# Editing a nanobody against a DUF4286 family protein

A leucine in one of the target's loops offers a binder two kinds of handhold: a greasy side chain to pack against and a backbone that can form hydrogen bonds. Around it lie two methionines, a phenylalanine and several polar loop residues. The target is a DUF4286 family protein from Alphaproteobacteria, possibly a single domain of it, and the binder is a nanobody (VHH). All structures and effects on binding described here are computed, and none has been tested experimentally.

Target sequence: MAEYKLLVLSNPVDGQDEEFNHWYDTVHLPDVLAVDGVVGAERFRLLSGDRWRYLAIYSLECDDPASVEAELMARAGTERMQMSAAFNLSDFFMGSAQSLAPYRPA

Starting nanobody: EVQLVESGGGLVQPGGSLRLSCAASGGLSGIKAIGWFRQAPGKEREFVAAIHLRYGITAYADSVKGRFTISADNSKNTAYLQMNSLKPEDTAVYYCAKEDYGEPDDWGQGTLVTVSS

Folding the sequences together gives this model.
Amino acid sequence: MAEYKLLVLSNPVDGQDEEFNHWYDTVHLPDVLAVDGVVGAERFRLLSGDRWRYLAIYSLECDDPASVEAELMARAGTERMQMSAAFNLSDFFMGSAQSLAPYRPA
Amino acid sequence: EVQLVESGGGLVQPGGSLRLSCAASGGLSGIKAIGWFRQAPGKEREFVAAIHLRYGITAYADSVKGRFTISADNSKNTAYLQMNSLKPEDTAVYYCAKEDYGEPDDWGQGTLVTVSS
Repeated sequence: MAEYKLLVLSNPVDGQDEEFNHWYDTVHLPDVLAVDGVVGAERFRLLSGDRWRYLAIYSLECDDPASVEAELMARAGTERMQMSAAFNLSDFFMGSAQSLAPYRPA
Repeated sequence: EVQLVESGGGLVQPGGSLRLSCAASGGLSGIKAIGWFRQAPGKEREFVAAIHLRYGITAYADSVKGRFTISADNSKNTAYLQMNSLKPEDTAVYYCAKEDYGEPDDWGQGTLVTVSS
């Protein structure tokens, strides 16, 4: 088992931020955490840049982050992980990452 | 530039079924997702369903969940909307549109679905 982060950058359908965030927080996060290997989540609203409005960072503990990604994609849109009409399906990025090394100045 | 053409509308009795098609024609493929929308007389256009063409992820409006099924044939760049258990409230002009970054795409003529006894 190793530790990874899974990053999801996304946009709501224009004008639907309220529904997007409500669904994300009350329906989507629980469904994502139900996937084996997903052990934590934090959501962020981006304050700069104009490409993406929202970021979700998931903490993973697993042998293979690609298997977690595949399971997420297989569930999305099904009864196990219902998607909101407020989520712009054509406008997201998902990728996993491994820490290279934490850095703190002396 | 990609143009989307709707077809398959018609008159059907309540409880009946229709399948709508949304075919991409002209231009190069770059479509990530296709959505179906509808507009009844005197109402605003509303979302019905969407599908991501690569991953198959779907989303539905609450009013159609369990009755409508969106699908795609990636070899033909065509999305379908299977509409079952149709109700008079489903009467509308149905439009498909691609979802992409930037400006919304122009709407086509749509395809009329009439659910009446």

Residues are numbered sequentially along each chain, without an antibody numbering scheme. Every edit is made in the binder, and each mutant is compared with the parent sequence, meaning the best design so far.

At the start, the binder's CDR2 covers a hydrophobic patch. H52 lies against target F92, Y55 against target M73 and F92, I57 against target M73, A76 and L89, and A59 against target M83. Binder T58 hydrogen bonds to the backbone of target G77.

Target S90 meets K32 and A33 of CDR1 and the backbone of E99 in CDR3, while Y101 of CDR3 reaches target R51 and D91. In the framework, F47 rests on target A85 and K65 hydrogen bonds to target Q82.

## Y55→S + Y101→F

The Y55→S + Y101→F mutant is predicted to bind far less avidly than the parent sequence. Serine removes the CDR2 ring that covers target M73 and F92. In CDR3, phenylalanine keeps a ring for target R51 and D91 but cannot supply tyrosine's hydrogen bond to R51. The mutant finds no reliable placement, and either loss could be responsible. Neither edit is kept.

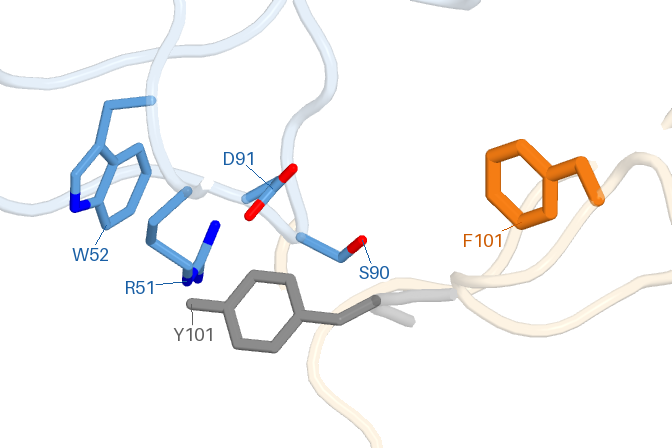
Y101→F laid onto the earlier design's pose near target R51, W52, S90 and D91, with the old side chain in gray, the new one in orange and target residues in blue. Only one of the repeated predictions is pictured each time, with dashes for its possible hydrogen bonds; the text goes by what most predictions agree on, which may be fewer bonds.

## K32→P + H52→N

The K32→P + H52→N form of the binder is expected to grip the target more tightly. In CDR1, proline sits against target S90 much as lysine does. In CDR2, histidine's contact with target F92 gives way to an asparagine that both nestles against target L89 and hydrogen bonds to its backbone.

A small amide suits a spot where a backbone polar group lies beside hydrophobic side chains. That bond is a plausible source of the gain, though proline may contribute by stiffening CDR1. This mutant becomes the parent sequence.

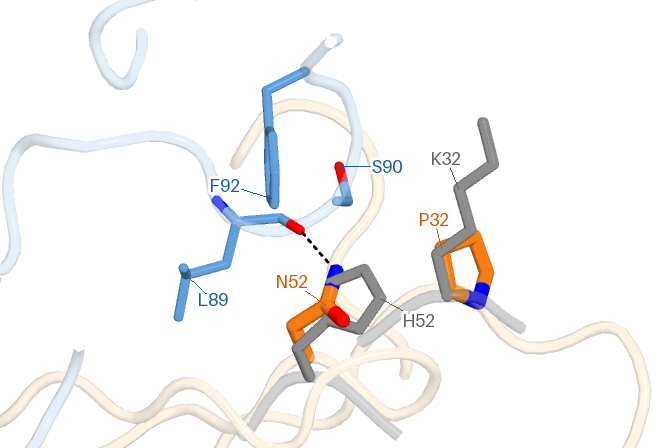
H52→N and K32→P, shown with target L89, S90 and F92.

## I57→T

The predicted effect of I57→T on binding is a large reduction. This CDR2 isoleucine presses against target A76 and L89, and with threonine the complex has no dependable arrangement. Threonine is branched like isoleucine, but it is shorter and carries a hydroxyl. Since this is the only edit, it suggests that the position needs isoleucine's reach, its hydrophobicity or both. I57 stays.

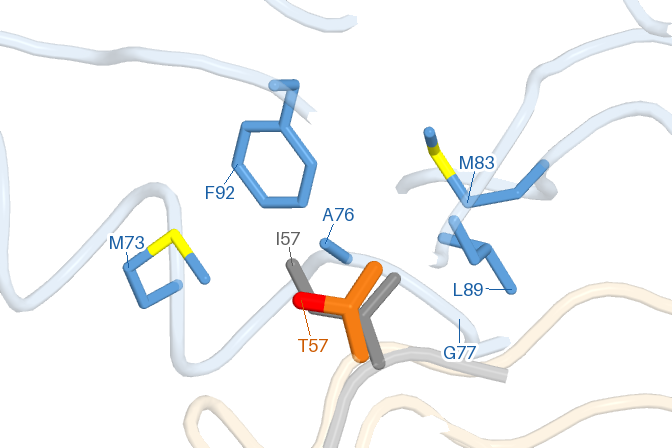
I57→T among target M73, A76, G77, M83, L89 and F92.

## N52→L + I57→Y

Swapped into the parent sequence, N52→L + I57→Y severely impairs modeled binding. Leucine is close to asparagine in size, but its side chain cannot hydrogen bond to the backbone of target L89. Tyrosine puts a broad ring where isoleucine fits against target A76 and L89. No convincing complex forms, perhaps through the lost bond, crowding or both, and the pair is dropped.

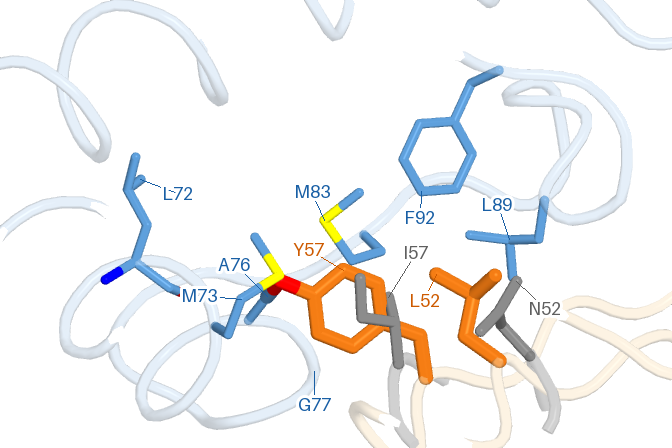
I57→Y and N52→L, shown with target L72, M73, A76, G77, M83, L89 and F92.

## N52→A + I57→V

Think of N52→A + I57→V as a major downgrade to predicted binding. Alanine gives up the amide that bonds to target L89, and valine offers one carbon less to target A76 and L89. The binder's position becomes uncertain. Valine preserves hydrophobicity, but with both edits present we cannot tell whether it would be tolerated alone. The parent sequence stands.

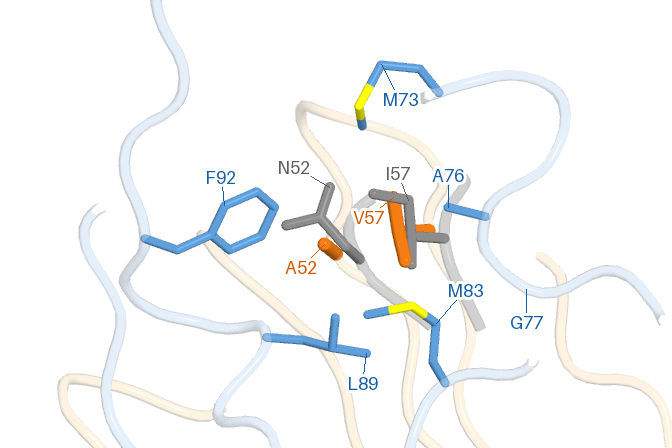
I57→V and N52→A beside target M73, A76, G77, M83, L89 and F92.

## T58→I + Y101→N

When T58→I + Y101→N is introduced, the modeled complex is about as tight as before. In CDR2, isoleucine loses threonine's hydrogen bond to the backbone of target G77 and only brushes target A76, G77, M83 and L89. In CDR3, Y101 merely grazes target D14 in this parent sequence, and asparagine is similarly loose near target N88, S90 and D91.

The bond to G77 thus appears dispensable here, although the two edits could be offsetting each other. Neither is carried forward.

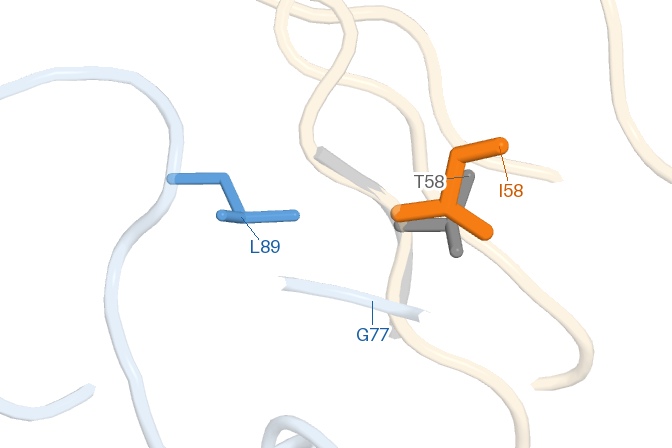
T58→I next to target G77 and L89.

## T58→L + A59→Y

The T58→L + A59→Y mutant is predicted to bind much less avidly than the parent sequence. Leucine removes the hydrogen bond to target G77, and tyrosine replaces the small methyl group that meets target M83. No trustworthy binding geometry emerges. Because the previous mutant loses the same bond without an overall cost, crowding by tyrosine is the likelier explanation, though leucine's shape may also matter. Both edits are discarded.

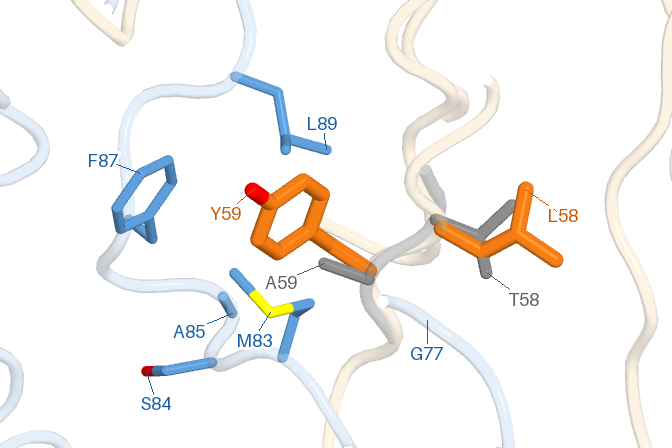
A59→Y and T58→L laid onto the earlier design's pose, with target G77, M83, S84, A85, F87 and L89.

## A50→Y

The A50→Y form is expected to grip the target far less tightly. This CDR2 alanine makes only glancing contact with target L89, and the tyrosine mutant cannot be placed with confidence. A light contact does not necessarily mean there is space to fill, and the ring probably needs more room than L89 and the neighboring binder residues leave. A50 is retained.

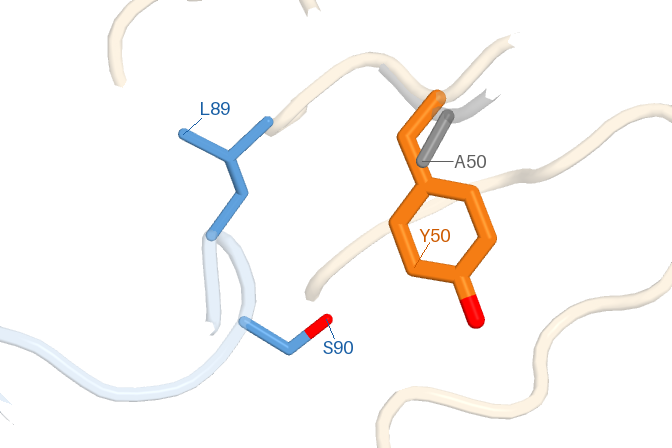
A50→Y near target L89 and S90.

## N52→G + I57→L

The computed effect of N52→G + I57→L is a steep reduction in binding. Glycine removes the side chain that bonds to and lies against target L89, and may loosen CDR2. Leucine has isoleucine's volume but presents a different branching pattern to target A76 and L89. The model settles on no clear complex, and the edits are dropped. As in the earlier pairs at these positions, their separate costs are unknown.

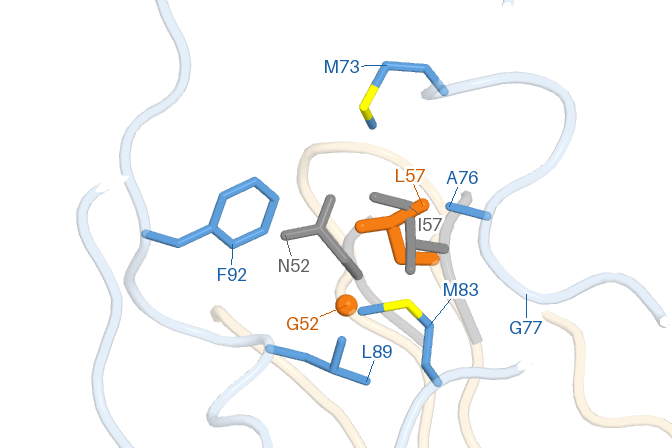
I57→L and N52→G, shown with target M73, A76, G77, M83, L89 and F92.

## Y55→D

Swapped into the parent sequence, Y55→D sharply impairs predicted binding. The CDR2 tyrosine covers target M73 and F92, whereas the aspartate mutant has no well-defined position on the target. Methionine and phenylalanine make good partners for an aromatic ring and poor ones for a short, charged group that prefers water. Together with the earlier mutant containing Y55→S, this points to a need for a large, mostly nonpolar surface. Y55 stays.

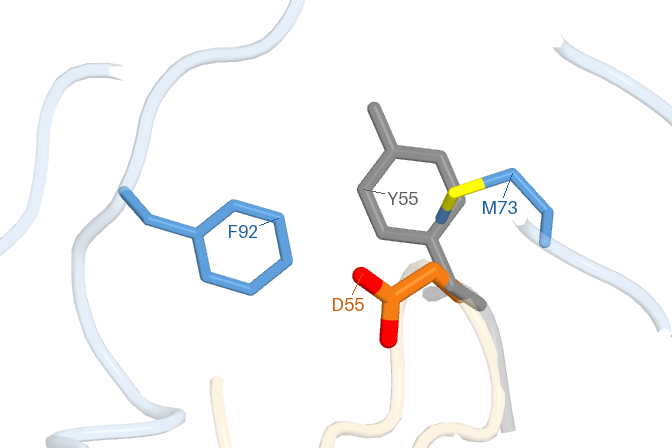
Y55→D laid onto the earlier design's pose, facing target M73 and F92.

## A33→Y

Think of A33→Y as a large downgrade to modeled binding. In the parent sequence, this CDR1 alanine is tucked against target L89 and S90. With tyrosine, no credible complex is found. The target loop probably approaches too closely to admit a ring, so the edit is set aside.

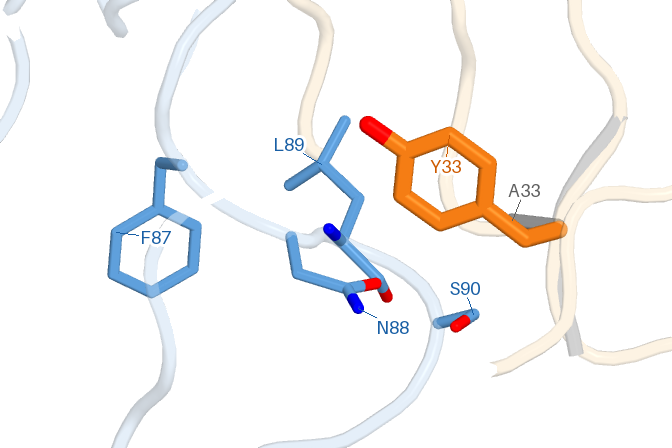
A33→Y beside target F87, N88, L89 and S90.

## P32→R + E99→I

When P32→R + E99→I is introduced, the predicted complex is weaker. P32 in CDR1 rests on target S90 and E99 in CDR3 just skims it, while the mutant's placement is too uncertain to assign contacts. The starting design accommodates lysine at position 32, so positive charge alone is an unconvincing explanation. Isoleucine might disturb CDR3, but the contacts do not settle the cause. The parent sequence is unchanged.

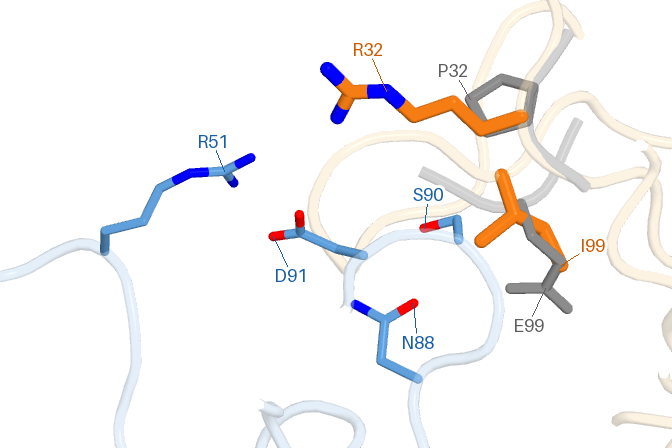
P32→R and E99→I, shown with target R51, N88, S90 and D91.

## G102→Y

The G102→Y mutant is predicted to bind more avidly than the parent sequence. This CDR3 glycine has no persistent contact with the target, whereas tyrosine reaches over to lie against target D14. A side chain here appears to extend the interface, and replacing glycine may also make the loop less floppy. The mutant becomes the parent sequence, carrying P32, N52 and Y102.

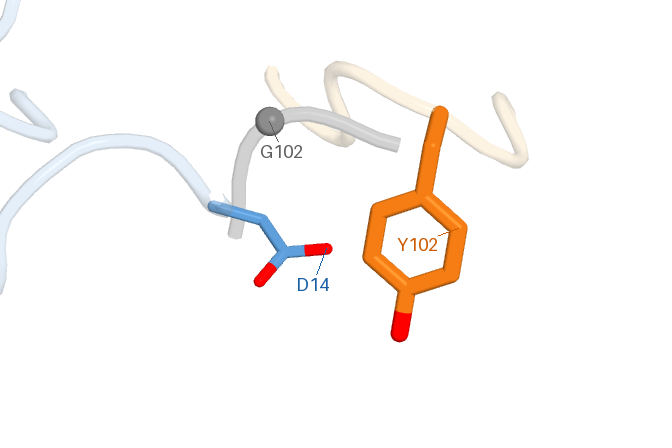
G102→Y near target D14, with the old binder laid onto the new pose.

## G30→D

The G30→D form is expected to grip the target less tightly. Neither glycine nor aspartate at this CDR1 position makes lasting contact with the target, so the contacts offer no explanation. Glycine may permit a loop shape that aspartate disfavors. G30 is kept.

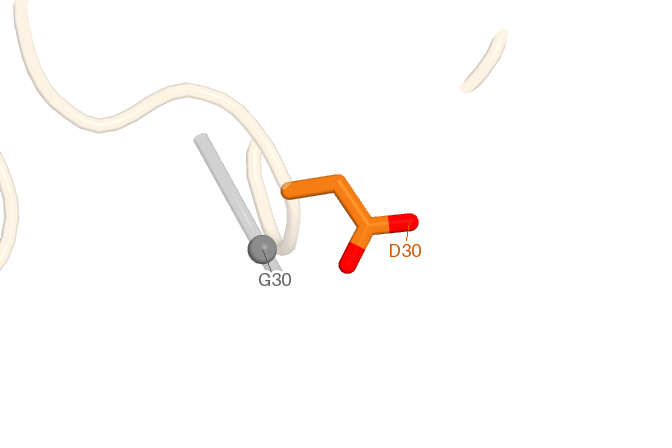
G30→D, with no target residue close enough to be drawn.

## A50→G + T58→S

The predicted effect of A50→G + T58→S is a reduction in binding. Each edit trims a methyl group from CDR2. Glycine, like alanine, only grazes target L89. Serine retains a hydroxyl but loses the hydrogen bond to target G77, making just faint contact with G77 and M83.

The mutant containing T58→I also lacks that bond and holds its ground, so looser packing or a more flexible CDR2 may be the better explanation. Neither edit is adopted.

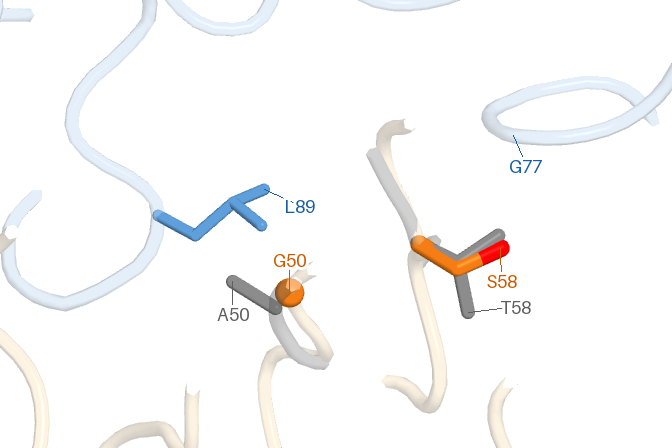
T58→S and A50→G, shown with target G77 and L89.

## P32→Q + Y102→T

Swapped into the parent sequence, P32→Q + Y102→T boosts predicted binding. In CDR1, glutamine touches target S90 more lightly than proline does. In CDR3, tyrosine's contact with target D14 is replaced by a threonine that lies against target V13 and hydrogen bonds to target N88. Threonine's methyl and hydroxyl suit this pairing of a nonpolar and a polar neighbor.

Binder D100 also gains a hydrogen bond to target N88, although binder E103 comes close to the similarly charged target D14. The new CDR3 contacts plausibly outweigh that repulsion, but neither edit is tested alone. Both enter the parent sequence.

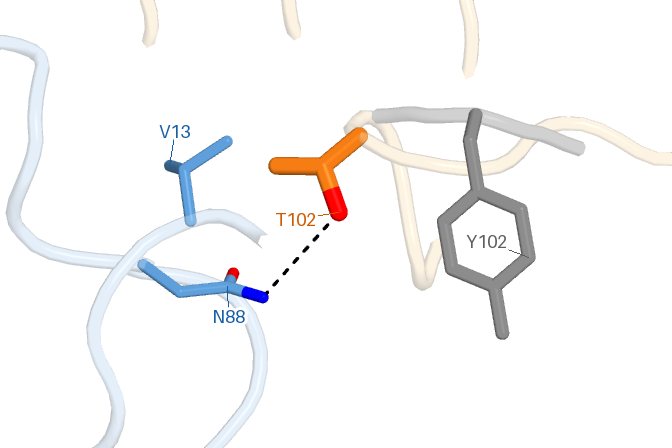
Y102→T beside target V13 and N88, with the old binder laid onto the new pose.

## D100→E

Think of D100→E as a major downgrade to predicted binding. The CDR3 aspartate hydrogen bonds to target N88. Glutamate, one carbon longer, instead lies against target S90 and brings its negative charge near target D91.

The change spreads: binder Y101 loses its packing and backbone hydrogen bond at target L89, and binder N52 loses contact with target F92. New contacts from binder Q32 to target S90, and from binder A33 and E99 to target L89, apparently fail to compensate. Side-chain length seems to matter even when charge is conserved, and D100 stays.

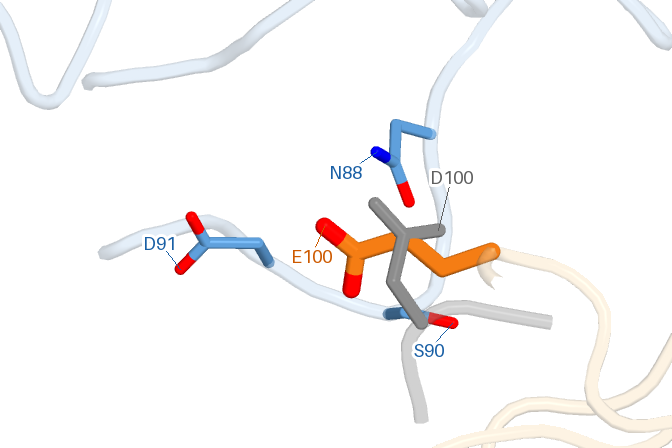
D100→E among target N88, S90 and D91.

## E99→P

When E99→P is introduced, the modeled complex is weaker. Both residues only skim target S90, but their CDR3 neighbors fare differently. With proline, D100 loses its hydrogen bond to target N88, and Y101 loses its bond and packing at target L89. Binder Q32, A33 and K65 gain contacts with target S90, L89 and Q82, respectively. Proline's constrained backbone probably shifts CDR3 away from more valuable contacts, and the edit is not kept.

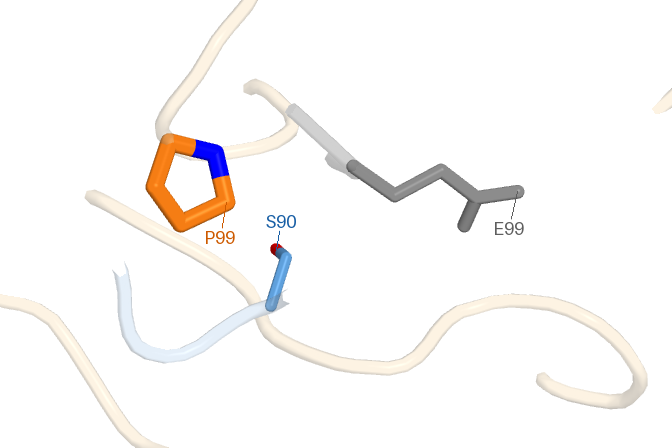
E99→P near target S90, with the old binder laid onto the new pose.

## The resulting design

The best design overall differs from the start by K32→Q + H52→N + G102→T. It is predicted to bind far better than the starting nanobody, though its modeled interface is only moderately certain.

Final nanobody: EVQLVESGGGLVQPGGSLRLSCAASGGLSGIQAIGWFRQAPGKEREFVAAINLRYGITAYADSVKGRFTISADNSKNTAYLQMNSLKPEDTAVYYCAKEDYTEPDDWGQGTLVTVSS

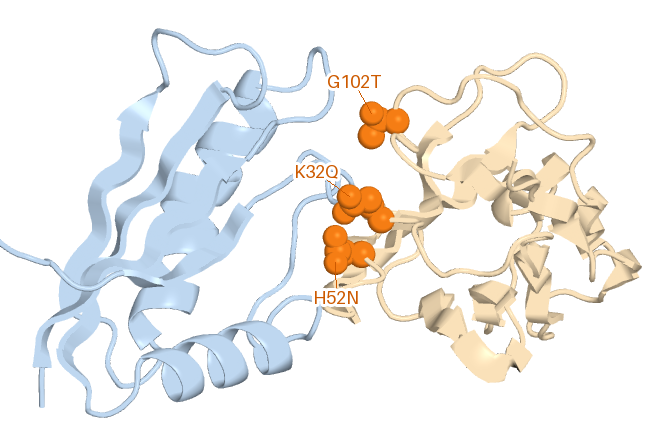
The whole final complex, with the target in pale blue, the binder in pale orange and side chains that differ from the start as orange spheres.

## What this target wants from a binder

The predictions favor a binder that surrounds target L89 and covers the hydrophobic patch beside it. In CDR2, that means an aromatic Y55 on target M73 and F92, and an isoleucine at 57 on target M73, A76 and L89. The small amide of binder N52 adds a hydrogen bond to the L89 backbone. Binder T58 bonds to target G77, though that bond seems less essential, and framework F47 rests on target A85.

In CDR3, the favored arrangement uses short polar side chains, D100 and T102, to engage target N88, with T102 also covering target V13. Between them, binder Y101 lies against target L89 and S90 and bonds to the L89 backbone. The closeness of binder E103 to target D14 is a possible liability whose removal is untested.

The models favor keeping alanine at binder positions 33 and 50, and probably 59, where aromatic rings appear too large. They also argue against short polar residues at 55 and 57, a longer acid at 100, and edits that may reshape the binding loops, such as proline at 99 or aspartate in place of G30.